The target is a Trp operon repressor homolog from Gammaproteobacteria.

Target sequence: MVQQPSFSEWQQVLDLVKQAVQQEQHEMLLTMLMTPDEREALVARVNIVHELLQGELSQRQISQMLGVGIATITRGSNELKSRSEDEKAALAQLLMPPPSSEA

Starting nanobody, numbered sequentially along the chain: QVQLVESGGALVQPGGSLRLSCAASGRINSETTFRWYRQAPGKEREWVAYINSAKGITLYEDSVKGRFTISRDDARNTVYLQMNSLKPEDTAVYYCAADVDIEHWPYRYWGQGTQVTVSS

Co-folded model of the target and the binder:
Amino acid sequence: MVQQPSFSEWQQVLDLVKQAVQQEQHEMLLTMLMTPDEREALVARVNIVHELLQGELSQRQISQMLGVGIATITRGSNELKSRSEDEKAALAQLLMPPPSSEA
Amino acid sequence: QVQLVESGGALVQPGGSLRLSCAASGRINSETTFRWYRQAPGKEREWVAYINSAKGITLYEDSVKGRFTISRDDARNTVYLQMNSLKPEDTAVYYCAADVDIEHWPYRYWGQGTQVTVSS
């Protein structure tokens, strides 16, 4: 018969992450859920999105800066193009924290 | 905890050269990356050059490639922009920026800018 896992939807994973942040358990949770290679890939994707949103460098230059293949950058660019301007602006604000006054 | 002060901006004739300096202080190290930007009156700020000394990478915006050179002197904590073959369209306020990791989070610090004017 069909077995239903306790966690079967992407939204449930998002809710779990939100709960983990509220309990300061997000490092433990994400480290347990992701392999080292997956964590490295995620870091690369964050940087790719960041550079694409700034719109300063060409995809080739982003590839040189980050040491990442062009295909991955092109896929990220296509994903951003499909998002609304409001969504892109929100993501840009998230990735560009304000300067520290007490650094 | 990072301060950047640009200097070297001046009035020069087309075809001339200038070297801009960006003196950096505070929490900087060999992993800190630096960028030059410029902003002409009534225009958006634009990226000009990038340097990552840890990997020996320099990148340039197409319109300045071959004419401008970014470099850094870690002993003096100073970043330079050597500008050759200057054109009137290079007229702008030039800003230095540094990307620094503080408590595992990236921050970008900006200088106050230095004016470069290229005119006959």

The structures and binding outcomes described here all come from computational prediction, and none has been measured.

The first design mutates proline 106 to leucine in the binder's CDR3, and predicted affinity is essentially unchanged. The proline only grazes target Pro97, whereas the leucine lies against target His50 and Met96. Elsewhere, binder Trp105 meets target Leu94, binder Tyr107 meets target Pro97, and binder Arg108 forms a salt bridge with target Glu56. These added contacts bring no clear benefit, and the starting sequence is retained.

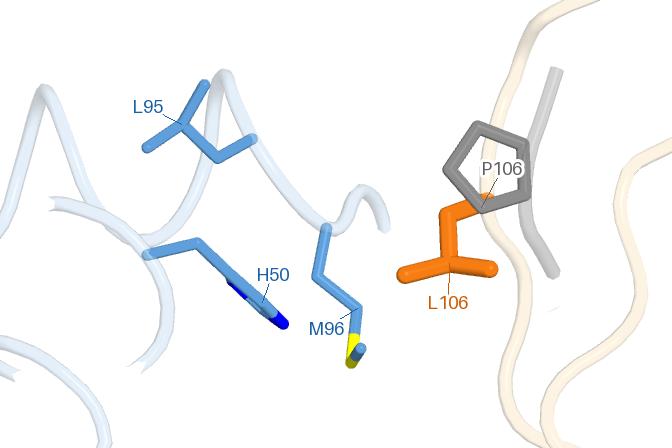
Proline 106 to leucine, with the old side chain in gray, the new one in orange, and target His50, Leu95 and Met96 in blue. Each close-up shows one of several predicted models, with close polar atoms joined by dashes; a bond that most other predictions lack is treated as absent in the text.

Mutating tryptophan 105 to arginine, also in CDR3, is computed to be favorable. The tryptophan rests on target Pro97; the arginine keeps that contact and adds a hydrogen bond to the backbone of target Leu94. The pose shifts, bringing binder Pro106, Tyr107 and Arg108 into contact with target Met96, Pro97 and Glu56, respectively, the last through a salt bridge. Target Leu94 lies near the end of a helix, where exposed carbonyl oxygens plausibly suit a positively charged hydrogen-bond donor. This becomes the best design so far.

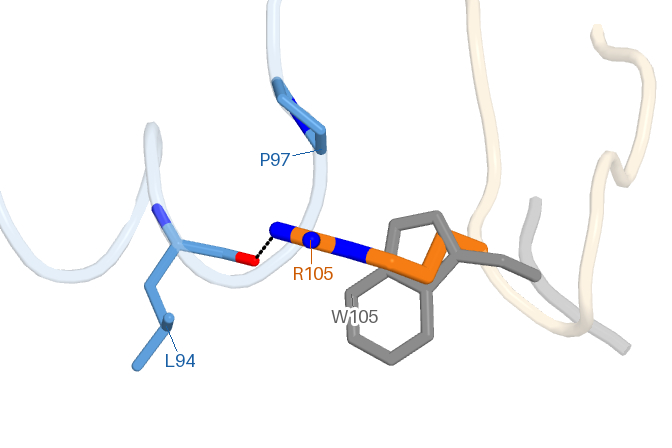
Tryptophan 105 to arginine, with target Leu94 and Pro97.

With Arg105 in place, proline 106 to leucine is predicted to be tolerated, with no clear gain. Binder Pro106 already touches target Met96 in this pose, and the leucine extends the contact to target His50. The extra packing apparently adds little, and the mutation is not kept.

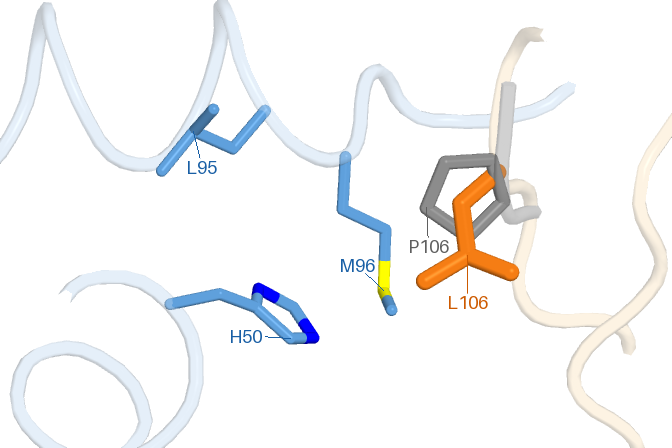
Proline 106 to leucine, beside target His50, Leu95 and Met96.

The next design combines serine 30 to lysine and glutamate 31 to aspartate in CDR1 with proline 106 to leucine. It is expected to bind about as well as the best design so far. Neither CDR1 position engages the target consistently before or after mutation, while the leucine again reaches target His50 and Met96. None of the three is carried forward.

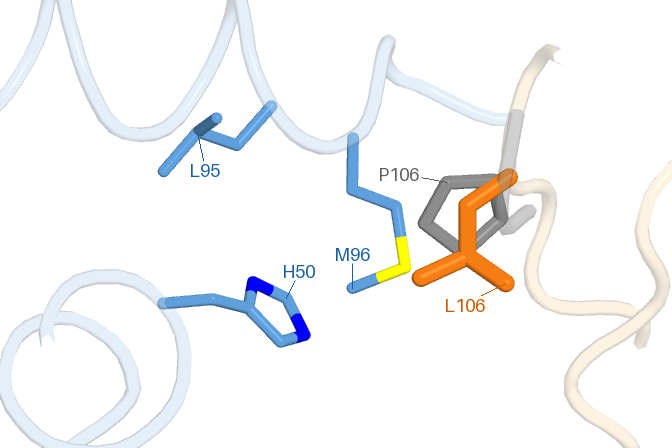
Proline 106 to leucine, shown with target His50, Leu95 and Met96.

When arginine 108 is mutated to phenylalanine in CDR3, predicted affinity falls sharply. The arginine forms a salt bridge with target Glu56, donates a hydrogen bond to target Gln54 and lies along target Met96. The variant cannot be placed reliably on the target. A phenyl ring could offer nonpolar packing but neither polar interaction, which probably accounts for the loss. Arg108 stays.

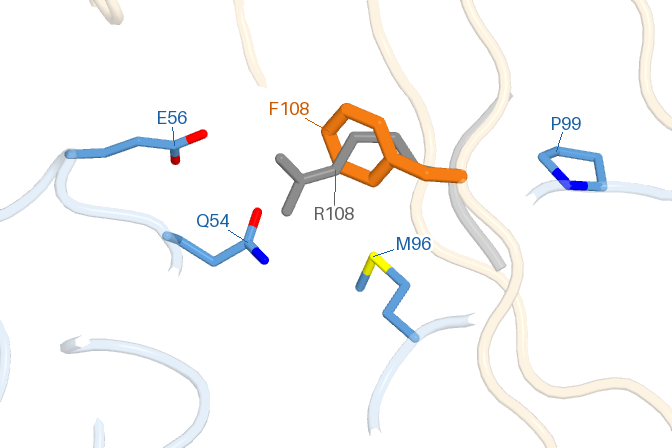
Arginine 108 to phenylalanine, overlaid on the earlier design's pose, with target Gln54, Glu56, Met96 and Pro99.

Aspartate 101 to isoleucine, in CDR3, is computed to be neutral. Neither side chain makes a persistent contact with the target, which may be why exchanging a charge for a branched hydrocarbon matters so little. The best design so far is unchanged.

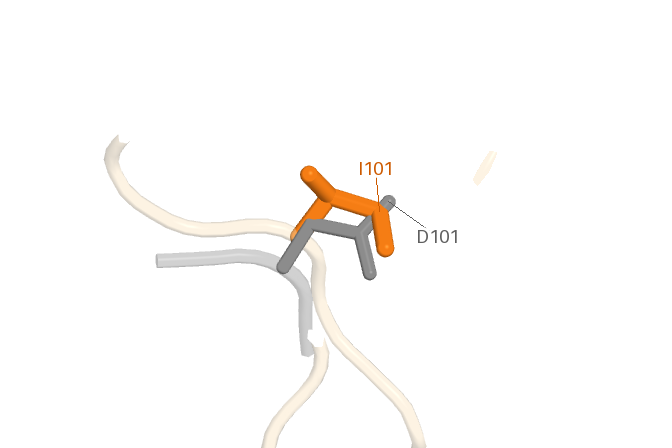
Aspartate 101 to isoleucine, with no target residue near enough to show.

The design that mutates arginine 108 to serine is expected to be a much weaker binder, and it is discarded. No dependable pose emerges. Serine is uncharged and probably too short to reach the arginine's partners, target Gln54, Glu56 and Met96. Since a large aromatic and a small polar residue both fare badly, this position appears to need the reach and positive charge that arginine combines.

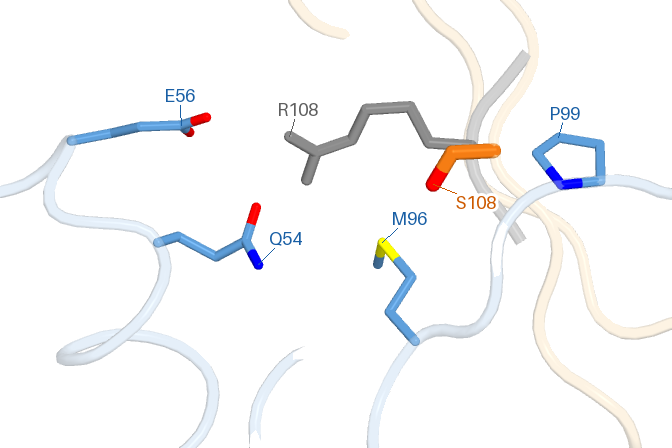
Arginine 108 to serine, superimposed on the earlier design's pose, with target Gln54, Glu56, Met96 and Pro99.

Three CDR3 mutations made together, arginine 105 to leucine, tyrosine 107 to phenylalanine and tyrosine 109 to arginine, are expected to reduce affinity. Binder Leu105 keeps neither the hydrogen bond to target Leu94 nor the contact with target Pro97, and binder Pro106 parts from target Met96. Phe107 still rests on target Pro97, and Arg109 merely brushes target Ala103, where the tyrosine had no stable partner. The losses around position 105 are a likely cause, although the three mutations are not separated. All are dropped.

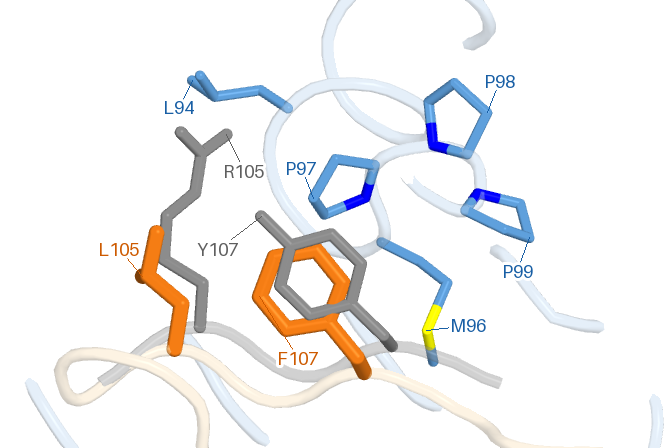
Tyrosine 107 to phenylalanine and arginine 105 to leucine, with target Leu94, Met96, Pro97, Pro98 and Pro99.

Aspartate 99 to phenylalanine, in CDR3, is predicted to be severely damaging. The aspartate makes only marginal contact with target Met96, and the phenylalanine packs against it, so the contacts do not explain the result. The aspartate may support the loop's conformation, or the ring may crowd its neighbors. The binder keeps Asp99.

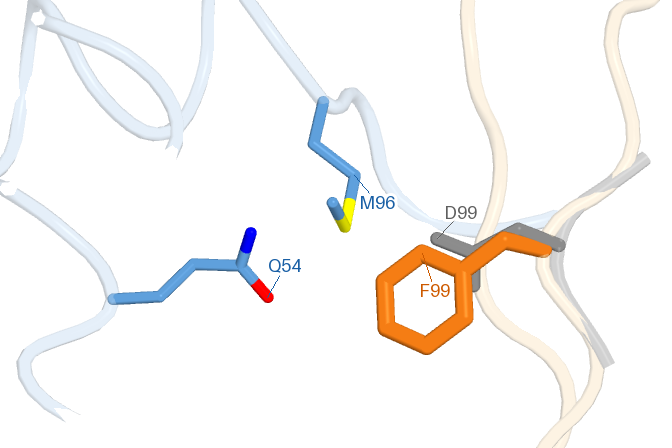
Aspartate 99 to phenylalanine, with target Gln54 and Met96.

Predicted affinity holds steady when proline 106 is mutated to valine. Both residues sit against target Met96, suggesting that one small nonpolar side chain can stand in for another and that proline's rigid ring is dispensable here. The valine is not adopted.

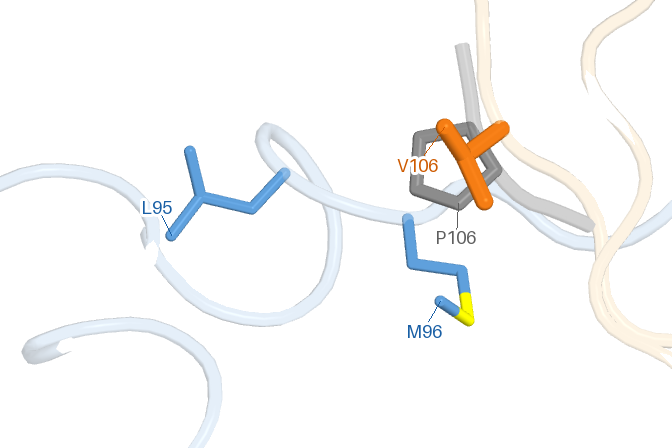
Proline 106 to valine, next to target Leu95 and Met96.

In CDR1, asparagine 29 to serine is expected to have little effect on affinity. Neither residue has a lasting contact with the target, so there is no evident interaction to gain or lose. The asparagine remains.

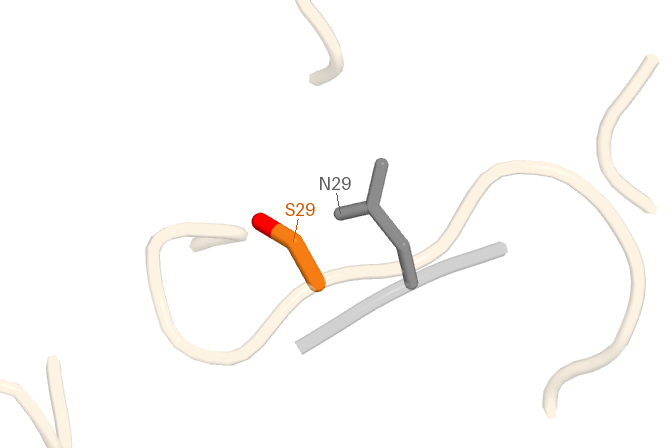
Asparagine 29 to serine, with no target residue within drawing range.

Isoleucine 57 to methionine, in CDR2, is predicted to be tolerated but no better. The isoleucine leans on target Met65, and the longer, more flexible methionine also reaches Gln64 on the same target helix. Both supply nonpolar surface to Met65, which may be why they perform alike. Ile57 is retained.

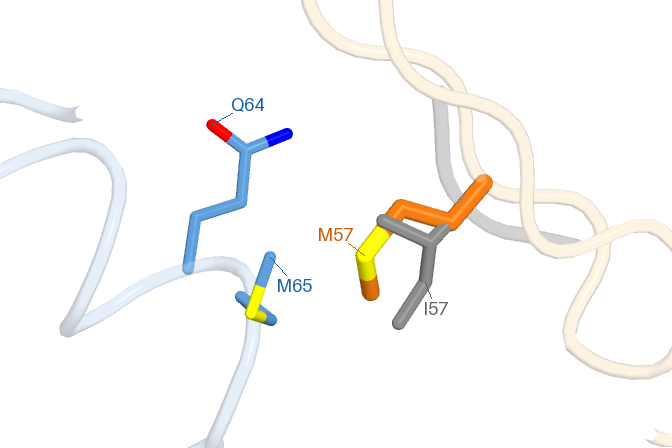
Isoleucine 57 to methionine, with target Gln64 and Met65.

At the adjacent CDR2 position, threonine 58 to glutamate is computed to be neither favorable nor unfavorable. Although binder Ile57 and Leu59 on either side both touch the target, residue 58 has no consistent contact in either form. The added charge finds no target partner and is not kept.

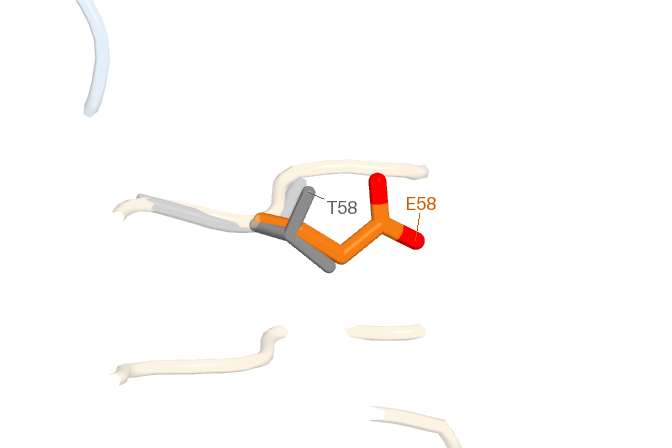
Threonine 58 to glutamate, with no target residue close enough to appear.

A design combining phenylalanine 34 to tyrosine in CDR1 with aspartate 101 to isoleucine and proline 106 to leucine in CDR3 is expected to be a stronger binder. Positions 34 and 101 lack stable target contacts before and after, while Leu106 adds target His50 to the proline's contact with target Met96. The two CDR3 mutations are each neutral alone, and Tyr34 is not tested by itself. The gain could therefore come from the tyrosine or from the combination, and the contacts do not settle which. All three are carried forward with Arg105 as the best design so far.

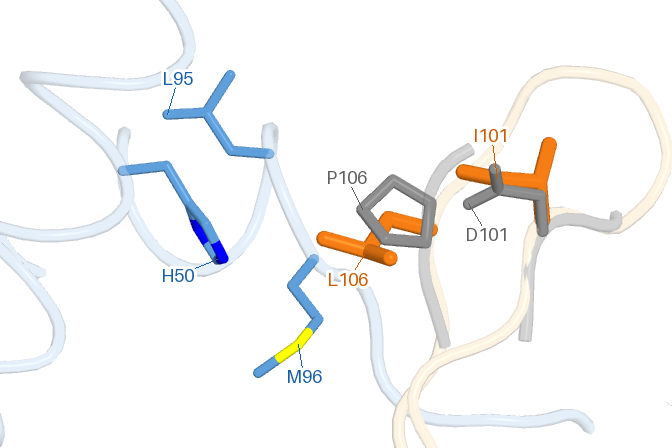
Proline 106 to leucine and aspartate 101 to isoleucine, with target His50, Leu95 and Met96.

On this background, leucine 59 to glutamine in CDR2, together with arginine 105 to leucine and tyrosine 109 to valine in CDR3, is computed to be highly unfavorable. Beforehand, binder Leu59 lies across target Gln61, Gln64 and Met65, Arg105 engages target Leu94 and Pro97, and Tyr109 now rests on target Pro99 and Ala103. The variant has no well-defined binding mode. Disturbing the CDR2 and CDR3 contacts at once may be too much for the interface, but no single mutation can be blamed. The design is set aside.

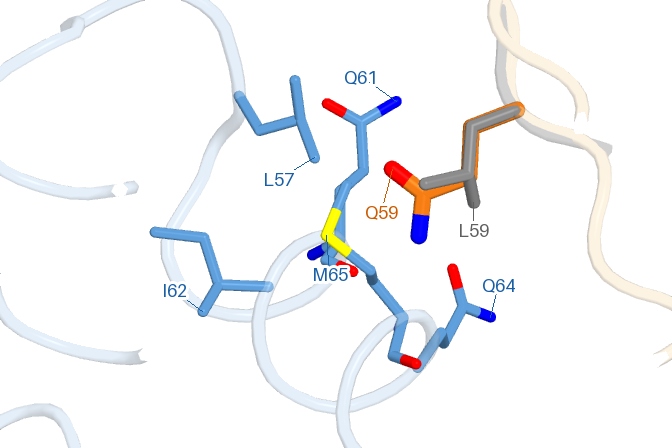
Leucine 59 to glutamine, placed on the earlier design's pose, with target Leu57, Gln61, Ile62, Gln64 and Met65.

With arginine 35 mutated to glutamine in CDR1, and aspartate 99 to glutamate and arginine 108 to glycine in CDR3, predicted affinity falls steeply. Binder Arg35 and Arg108 form salt bridges with target Glu51 and Glu56, respectively. Arg108 also covers target Met96, which binder Asp99 only skims. The variant yields no trustworthy pose. Removing the positive partners of both glutamates is a plausible cause, consistent with the other mutations of Arg108, although the change at position 99 may contribute. None is retained.

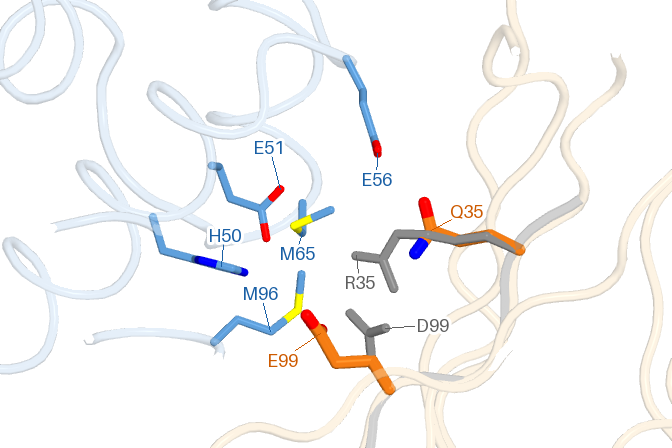
Arginine 35 to glutamine and aspartate 99 to glutamate, overlaid on the earlier design's pose, with target His50, Glu51, Glu56, Met65 and Met96.

Mutating leucine 106 to phenylalanine is expected to reduce affinity greatly. The ring touches target His50 and Met96 just as the leucine does, and binder Arg108 even gains a hydrogen bond to target Gln54, so the contacts leave the loss unexplained. Because proline, valine and leucine are all accommodated here, a rigid aromatic ring may simply be too bulky. Leu106 stays.

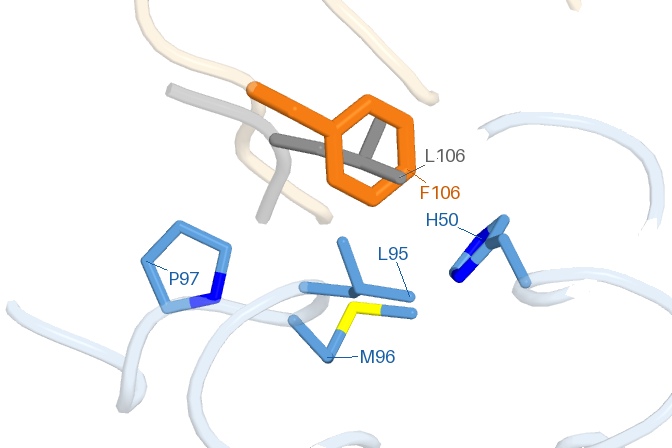
Leucine 106 to phenylalanine, with target His50, Leu95, Met96 and Pro97.

Another design joins isoleucine 57 to valine in CDR2 with arginine 105 to isoleucine and leucine 106 to methionine in CDR3, and it is predicted to be damaging. The shorter Val57 loses its hold on target Met65. Ile105 still meets target Pro97, but its side chain cannot donate a hydrogen bond to target Leu94. Met106 preserves the contacts with target His50 and Met96, and binder Arg108 picks up a hydrogen bond to target Gln54. Either lost interaction could underlie the decline, and the mutations are not kept.

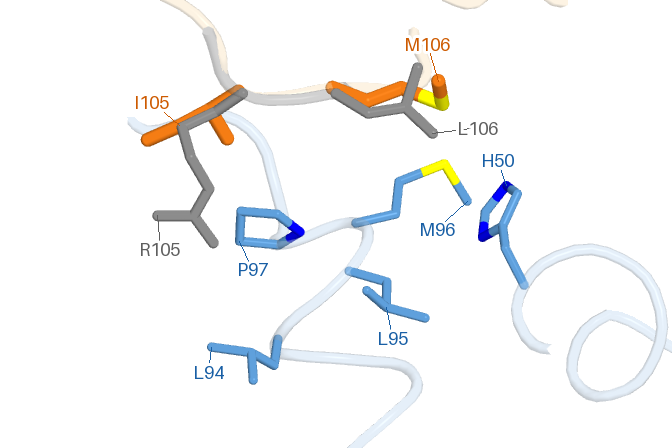
Leucine 106 to methionine and arginine 105 to isoleucine, with target His50, Leu94, Leu95, Met96 and Pro97.

Glutamate 31 to aspartate, in CDR1, leaves predicted affinity about where it is. The mutation preserves the charge and shortens a side chain that has no regular contact with the target in either form. It is not carried forward.

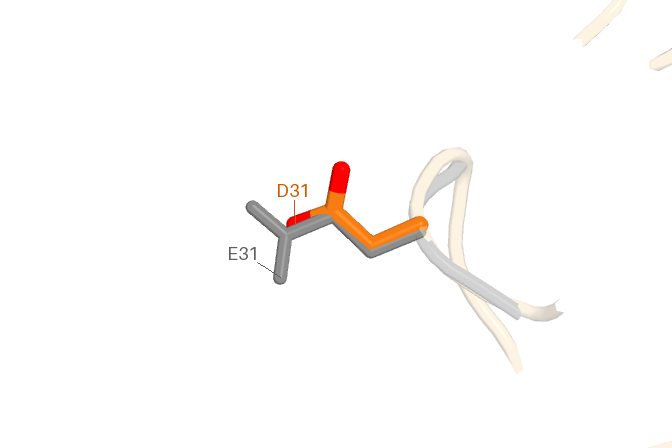
Glutamate 31 to aspartate, with no target residue near enough to draw.

The best design overall carries phenylalanine 34 to tyrosine, aspartate 101 to isoleucine, tryptophan 105 to arginine and proline 106 to leucine. It is expected to be a much stronger binder than the starting nanobody, and its interface is predicted with confidence.

Final sequence: QVQLVESGGALVQPGGSLRLSCAASGRINSETTYRWYRQAPGKEREWVAYINSAKGITLYEDSVKGRFTISRDDARNTVYLQMNSLKPEDTAVYYCAADVIIEHRLYRYWGQGTQVTVSS

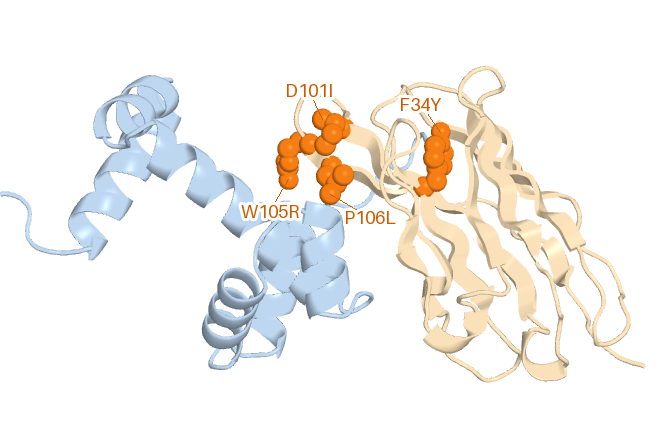
The whole final complex, with the target in pale blue, the binder in pale orange and the side chains that differ from the start as orange spheres.

The predictions favor a binder that meets this target's acidic residues with long, positively charged side chains: Arg35 for target Glu51 and Arg108 for target Glu56, which also accepts a hydrogen bond from framework Tyr37. The evidence is clearest for Arg108, since Arg35 is mutated only in combination. Nearby, the binder's aromatic and aliphatic residues Trp47, Tyr50, Ile57 and Leu59 together cover target Leu57, Gln61, Gln64 and Met65, and binder Tyr60 adds a backbone hydrogen bond with target Gln61.

Along the target's C-terminal segment, the predictions favor arginine at binder position 105, where it can reach the backbone of target Leu94, and a small or medium nonpolar residue at 106, against target Met96. Binder Tyr107 and Tyr109 lie along the proline-rich tail. Tyr34 and Ile101 are favored as a set with Leu106, although neither has a stable target contact.

The predictions argue against replacing Arg108 or placing phenylalanine at binder position 99 or 106. They also disfavor an aliphatic residue at 105, though that is seen only alongside other mutations. Mutations at binder positions 29 to 31 and 58 offer little, and added contact alone is no assurance of higher predicted affinity.